# Designing an antibody Fv against a bacterial DUF5615 domain-containing protein

The target, a DUF5615 domain-containing protein: MRCLVDAQLPRRMARWFVEMGHDAVHTLDLPLGNRTPDAEIVAVAMREQRVVVTKDDDFVRSFLLSGEPSALLLIATGNISNLELEKIMRINMASIEMALAAHHFVELQRDTLVVHA

The starting Fv: VH: EVQLVQSGAEVKKPGASVKVSCKASGYDITSSPVHWVRQAPGQGLEWIGGISPKIRATKYRQKFQGRVTMTADTSTSTVYMELSSLRSEDTAVYYCARAQLIISGGTFTFAFAVWGQGTLVTVSS VL: DVQVTQSPSSLSASVGDRVTITCRSSQSVLNINGNNQLSWYLHKPGKAPQLLIYEASNRASGVPDRFSGSGSGTDFTLTISSLQPEDFATYYCMQLQYWPLTFGQGTKVEIK

Predicted structure:
């Protein structure tokens, strides 16, 4: 799948997606880097048809209020190491892909995958 | 009624390509992925890959990577699988199947509940 | 790749017999929600495969209750409590937790 990983998530997460065969970019790779406004992240995601991957409630609120971004993966695993997060992502990638193939808003928790819409 | 209807049988020579169609009716093809499975004579079922038109994603089994291309035409509700550089061992019946996400209470899984009728592809000199 | 091994490869049975087919996955197929990503299919020559069981134990719509699935993690069983004439077919399990998706080699159920 095509992903845009928000700046609050580790840059290496985009690399994890690429290693698993996805097209992923990180917000740090955009012209404004960490200063990229949320509206520009949404605009890039809509233009390039990317799933926004974030831990930030602001993108959830934008999705619920306006339907943008059109596809959202919320990372709600809490305070875990990057090693633990990578493990959870890799083990559950097939389930995440299939949920997003049919639904617009999917949430990954530490021990649960939730389909919202 | 949800249905998948595939194109007719094909006879090809080694080195050629084949493009099999899978036309969906009774649902929006962007609502769930379509996967392709084949069965060579005397063999079991083999997963080839899948396409998720909604997120513009494809996933291919490694042995087919570089030889298989899956595409979707949402205006005709049709998914295609193209296999190139055909060999005699590619002789098989090719099936498309709808991958449905099943959510019921605390249940979260998917299954291939609806299948096309199959397309025989024969590769012979 | 996750390897899925069925046993037996074939069996002969009579109408009315109880038939048991096993499926073993080289890795656990539990997803993060604790649900087994394993399905069972029936396949007859010249016809499309038919979904029988999803999530290890749930019968698909229209599937008779003589078919049941059990097991968790790596070891799974399909049971046909009383074999009917229409049940002579090849049965496949498939894991759906990991890419690539993988089928067992199949179990052919033949008339005795």

All structures and binding effects described here came from computed predictions, not from measurements.

## CDR-H3 and its neighbouring loops

The first mutant combined H:S31V, H:F108V and L:L101Y: a worse binder, by prediction. (H: and L: mark the heavy and light chains, each numbered sequentially; target residues have no prefix.) In the starting design, which served as the baseline, H:F108 lay against A99, L113 and V115, L:L101 rested on M98, and H:S31 only grazed A101 and A102. The mutant could not be placed reliably on the target. Shrinking a ring on a hydrophobic patch or crowding M98 with tyrosine might have hurt, but no single mutation could be blamed.

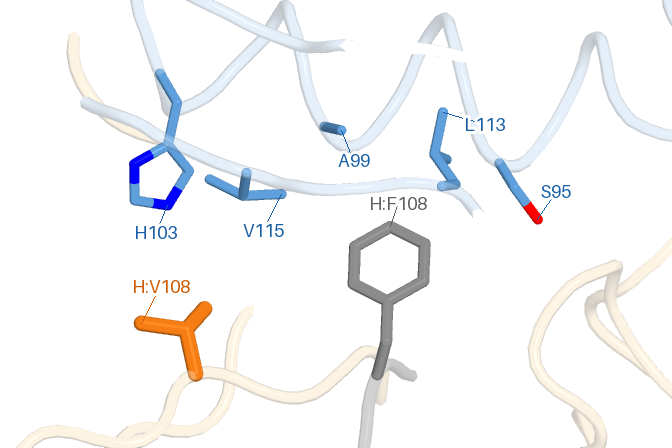
H:F108V laid onto the earlier design's pose near target A99, L113 and V115, with the old side chain in gray, the new one in orange and target residues in blue. Dashes in these pictures mark polar contacts in a single prediction; the text counts only contacts that most of the models share.

Introduced into the baseline, H:K54S produced a large gain in predicted binding. The lysine, in CDR-H2, had leaned on A102 and H104 and hydrogen-bonded to the backbone of H103. Serine bonded instead to the backbone of A101, near the end of a target helix. Helix ends often expose carbonyl groups, and a short hydroxyl side chain probably reached one without the cost of ordering a long, charged lysine. This mutant became the baseline.

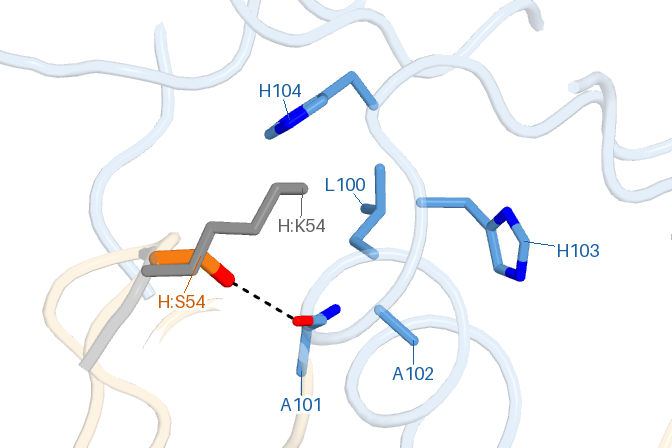
H:K54S beside target residues L100 to H104.

With H:F108P, the modelled Fv appeared to bind far less tightly. The phenylalanine in CDR-H3 touched L113 in the current baseline, whereas the proline mutant had no dependable pose. Proline removes the aromatic ring and restricts the backbone, so it may have cost both the contact and the shape of the loop.

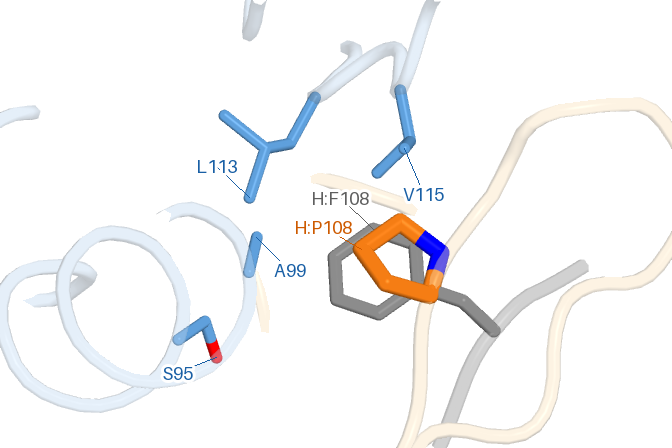
H:F108P with target S95, A99, L113 and V115.

For H:F108M, the predicted change in binding was a decrease. Methionine met L113 just as phenylalanine had, so the contacts alone did not explain the loss. A flat, rigid ring may have covered this hydrophobic stretch of strand better than a flexible chain could. H:F108 was retained.

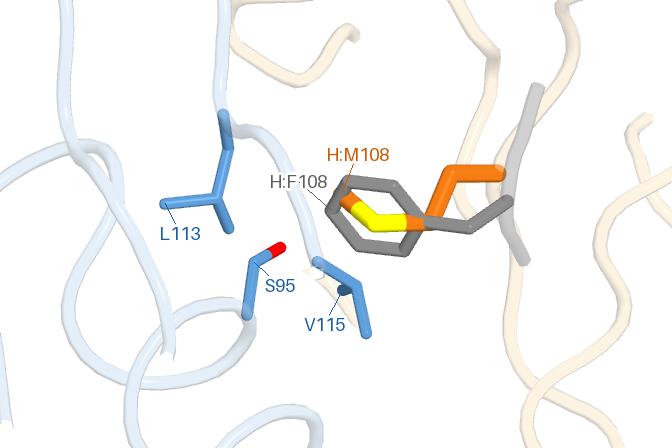
H:F108M with target S95, L113 and V115.

## CDR-H2 and CDR-L3

H:K59S, L:N33K and L:W99V together gave a far worse predicted binder. In the baseline, H:K59 formed a salt bridge with E97 and a hydrogen bond to the backbone of M20. L:W99 also bonded to E97 while lying across A94, E97 and M98, and L:N33 sat against T112 and L113, bonding to the latter's backbone. No trustworthy pose emerged for the mutant, and it was dropped. Stripping E97 of these partners was a plausible cause, although the three mutations were never tested separately.

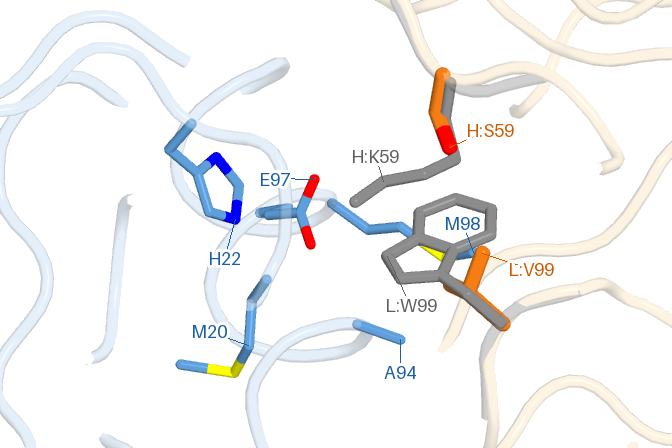
H:K59S and L:W99V laid onto the earlier design's pose, with target M20, A94, E97 and M98.

Placed in the baseline, L:Y98F produced essentially no net change in computed binding. Both rings rested on I91 in a target helix, which suggested that the ring made the useful contact at this CDR-L3 position and the hydroxyl added little. The baseline kept its tyrosine.

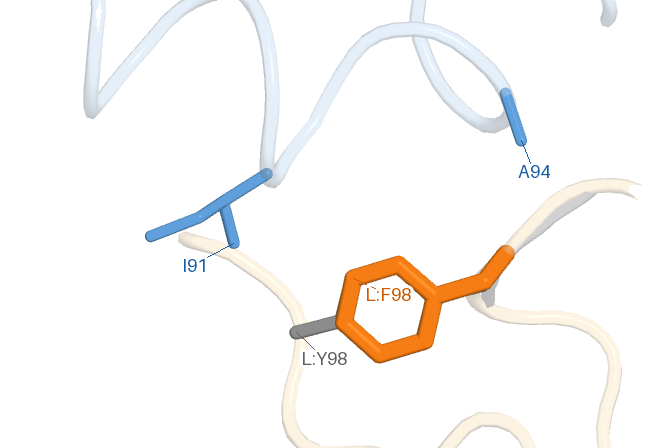
L:Y98F with target I91 and A94.

With H:I55L, the Fv was predicted to bind more tightly. Isoleucine had contacted M1, V51 and L100; leucine kept M1 and L100 and exchanged V51 for A101. Elsewhere, L:N33 stopped packing against L113. Leucine is the same size as isoleucine but branches one carbon farther from the backbone, so the gain probably reflected a better fit to this nonpolar patch. The mutation joined H:K54S in the baseline.

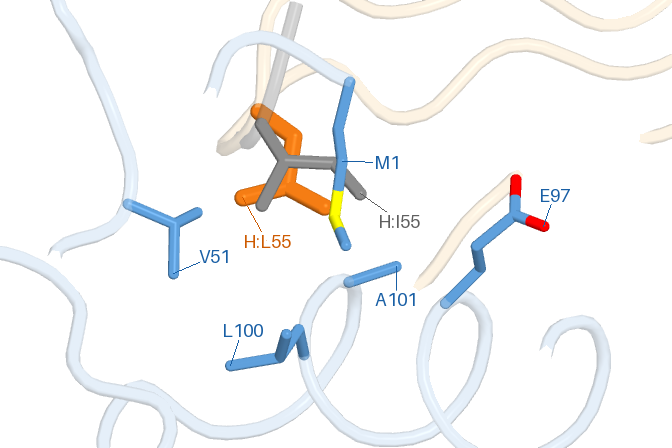
H:I55L among target M1, V51, L100 and A101.

The computed effect of L:Q97R on binding was a decrease. Arginine preserved the hydrogen bond that glutamine had made to the backbone of I91, but other contacts disappeared: H:I103 left V115, L:N33 left T112, and L:I32 lost its backbone hydrogen bond to N92. Accommodating the longer, charged side chain may have shifted the surrounding loops. Glutamine stayed.

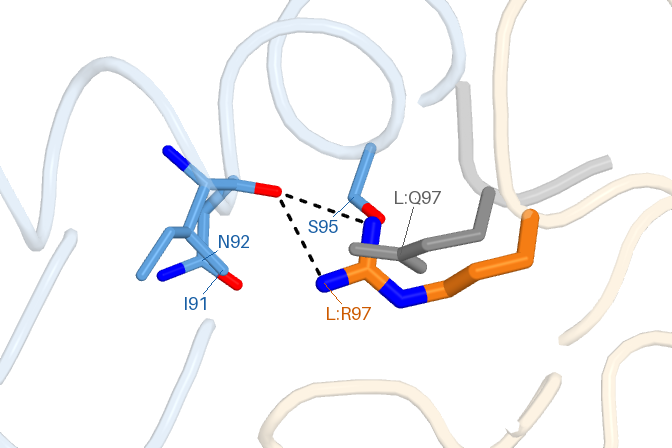
L:Q97R with target I91, N92 and S95.

Next came H:L55Y: a far worse binder, according to the prediction. Leucine had nestled against M1, L100 and A101, and with tyrosine the Fv had no well-defined position on the target. A site that accepted isoleucine and preferred leucine probably lacked room for a large ring with a polar tip. The baseline kept leucine.

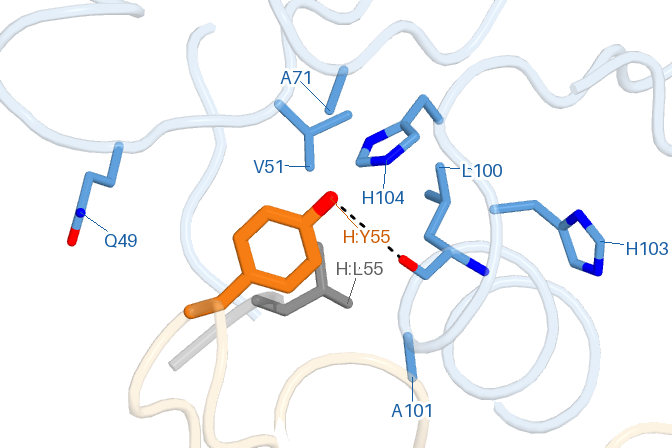
H:L55Y with target Q49, V51, L100, A101 and H104.

## The light chain around target N92

Introduced into the baseline, L:I32V produced a loss in predicted binding and was not kept. Either residue at this CDR-L1 position made a backbone hydrogen bond to N92 and touched N92, D111, T112 and L113. In the mutant, L:N33 even regained its packing against L113. The contacts therefore did not account for the loss, though valine, one carbon smaller, may have filled the same space less completely.

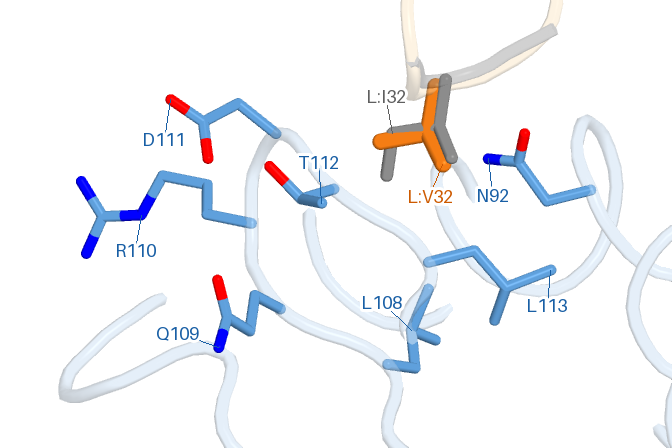
L:I32V with target N92 and residues L108 to L113.

With L:Q97Y, the modelled Fv appeared to bind much less tightly. Glutamine had bonded to the backbone of I91, while the tyrosine mutant's pose was too uncertain to read. Taken with the arginine result, this suggested that the position had little tolerance for side chains larger than glutamine, which again stayed.

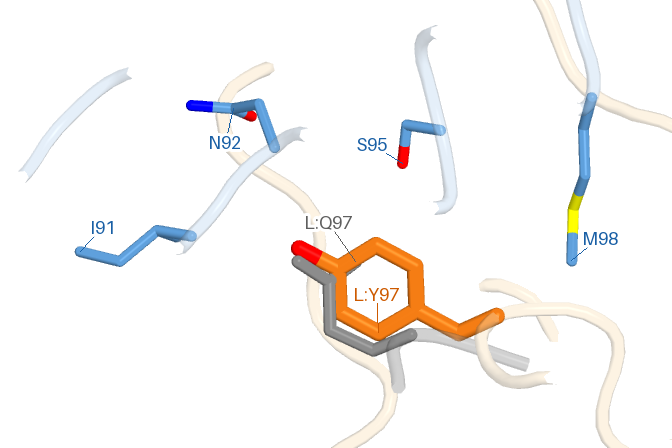
L:Q97Y with target I91, N92, S95 and M98.

## CDR-H1 and CDR-H3

For H:S31D, the predicted change in binding was negligible. Aspartate, like serine, only brushed A101 and A102, and the return of packing between L:N33 and L113 brought no evident benefit. A short side chain at this CDR-H1 position was probably too far from the target for its charge to matter. The baseline was unchanged.

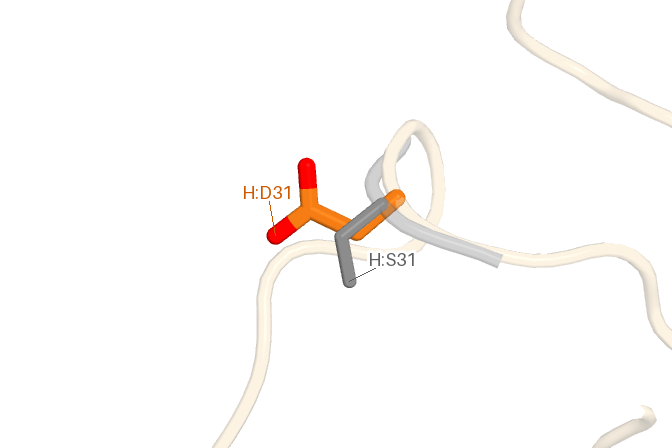
H:S31D, with no target residue near enough to be drawn.

H:S31Y, H:S32V and H:F110W together made a better predicted binder. Where serine had skimmed A101 and A102, H:Y31 reached the imidazole-bearing H104. H:S32 had been in marginal contact with A101, and its valine replacement had no stable target partner. In CDR-H3, H:W110 lay on M98 as phenylalanine had.

Packing around M98 also changed hands: H:P33 and H:L101 gained contact with it, while L:W99 and L:L101 lost theirs, and H:L101 gave up V115. The new contact with H104 and the larger ring at M98 were both plausible sources of the gain, but neither was isolated. All three mutations entered the baseline.

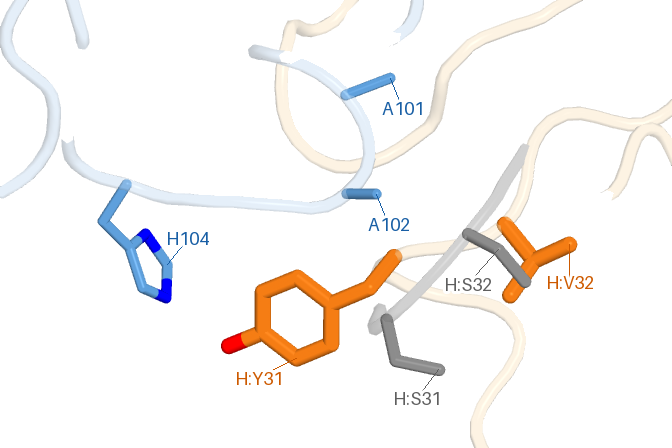
H:S31Y and H:S32V with target A101, A102 and H104.

Introduced into that baseline, H:L101V produced no appreciable change in predicted binding. Valine kept leucine's contacts with M98 and A102, and L:W99 touched M98 again. The position seemed to accept either aliphatic side chain, and leucine was retained.

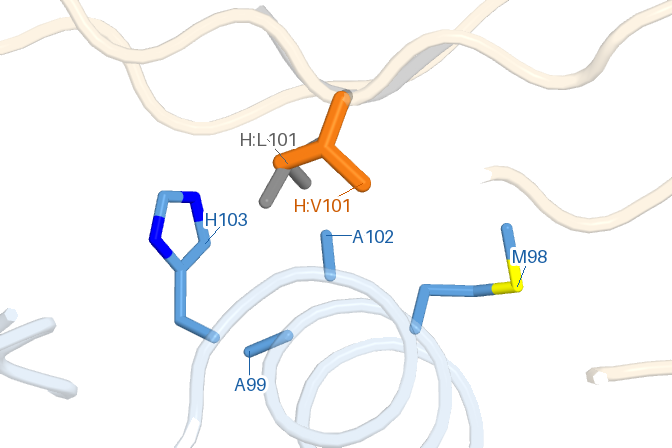
H:L101V with target M98, A99, A102 and H103.

## The whole interface

The best design carried H:S31Y, H:S32V, H:K54S, H:I55L and H:F110W, with the light chain unchanged. Its interface was modelled with confidence, and it was predicted to bind far better than the starting Fv.

Its sequence: VH: EVQLVQSGAEVKKPGASVKVSCKASGYDITYVPVHWVRQAPGQGLEWIGGISPSLRATKYRQKFQGRVTMTADTSTSTVYMELSSLRSEDTAVYYCARAQLIISGGTFTWAFAVWGQGTLVTVSS VL: DVQVTQSPSSLSASVGDRVTITCRSSQSVLNINGNNQLSWYLHKPGKAPQLLIYEASNRASGVPDRFSGSGSGTDFTLTISSLQPEDFATYYCMQLQYWPLTFGQGTKVEIK

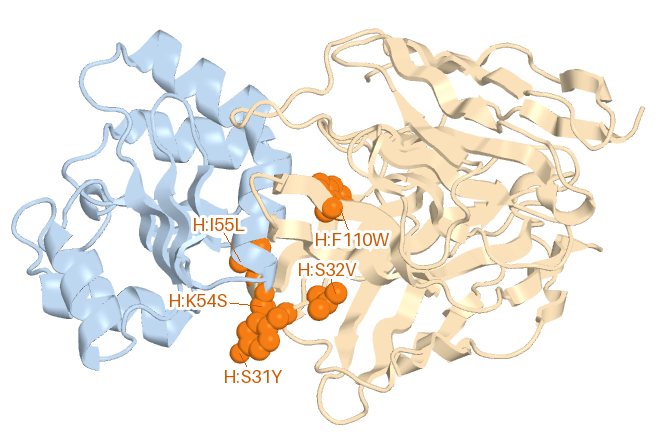
The final complex, with the target in pale blue, the binder in pale orange and the side chains that differ from the start as orange spheres.

Overall, the predictions favored a binder that covered the target's helical residues from I91 to A102 and the strand bearing L113 and V115 with hydrophobic side chains, supported by hydrogen bonds to the target backbone. The clearest preferences were in CDR-H2: a small hydroxyl side chain, H:S54, at the backbone of A101, and an aliphatic one, H:L55, against M1, L100 and A101. Near L113, they favored the aromatic ring of H:F108 over methionine or proline, and L:I32 over the shorter valine. At the backbone of I91, they preferred the neutral amide of L:Q97.

Other preferences rested only on combined mutations: aromatic residues at H:Y31 and H:W110, facing H104 and M98 and introduced along with H:V32, and keeping H:K59 and L:W99 at E97 and L:N33 at L113. L:Y98F and H:L101V were tolerated, and H:S31D offered no predicted gain. The changes to avoid were tyrosine in place of H:L55, bulkier replacements for L:Q97, loss of the H:F108 ring, shortening of L:I32, and replacing the polar partners of E97 and L113 all at once.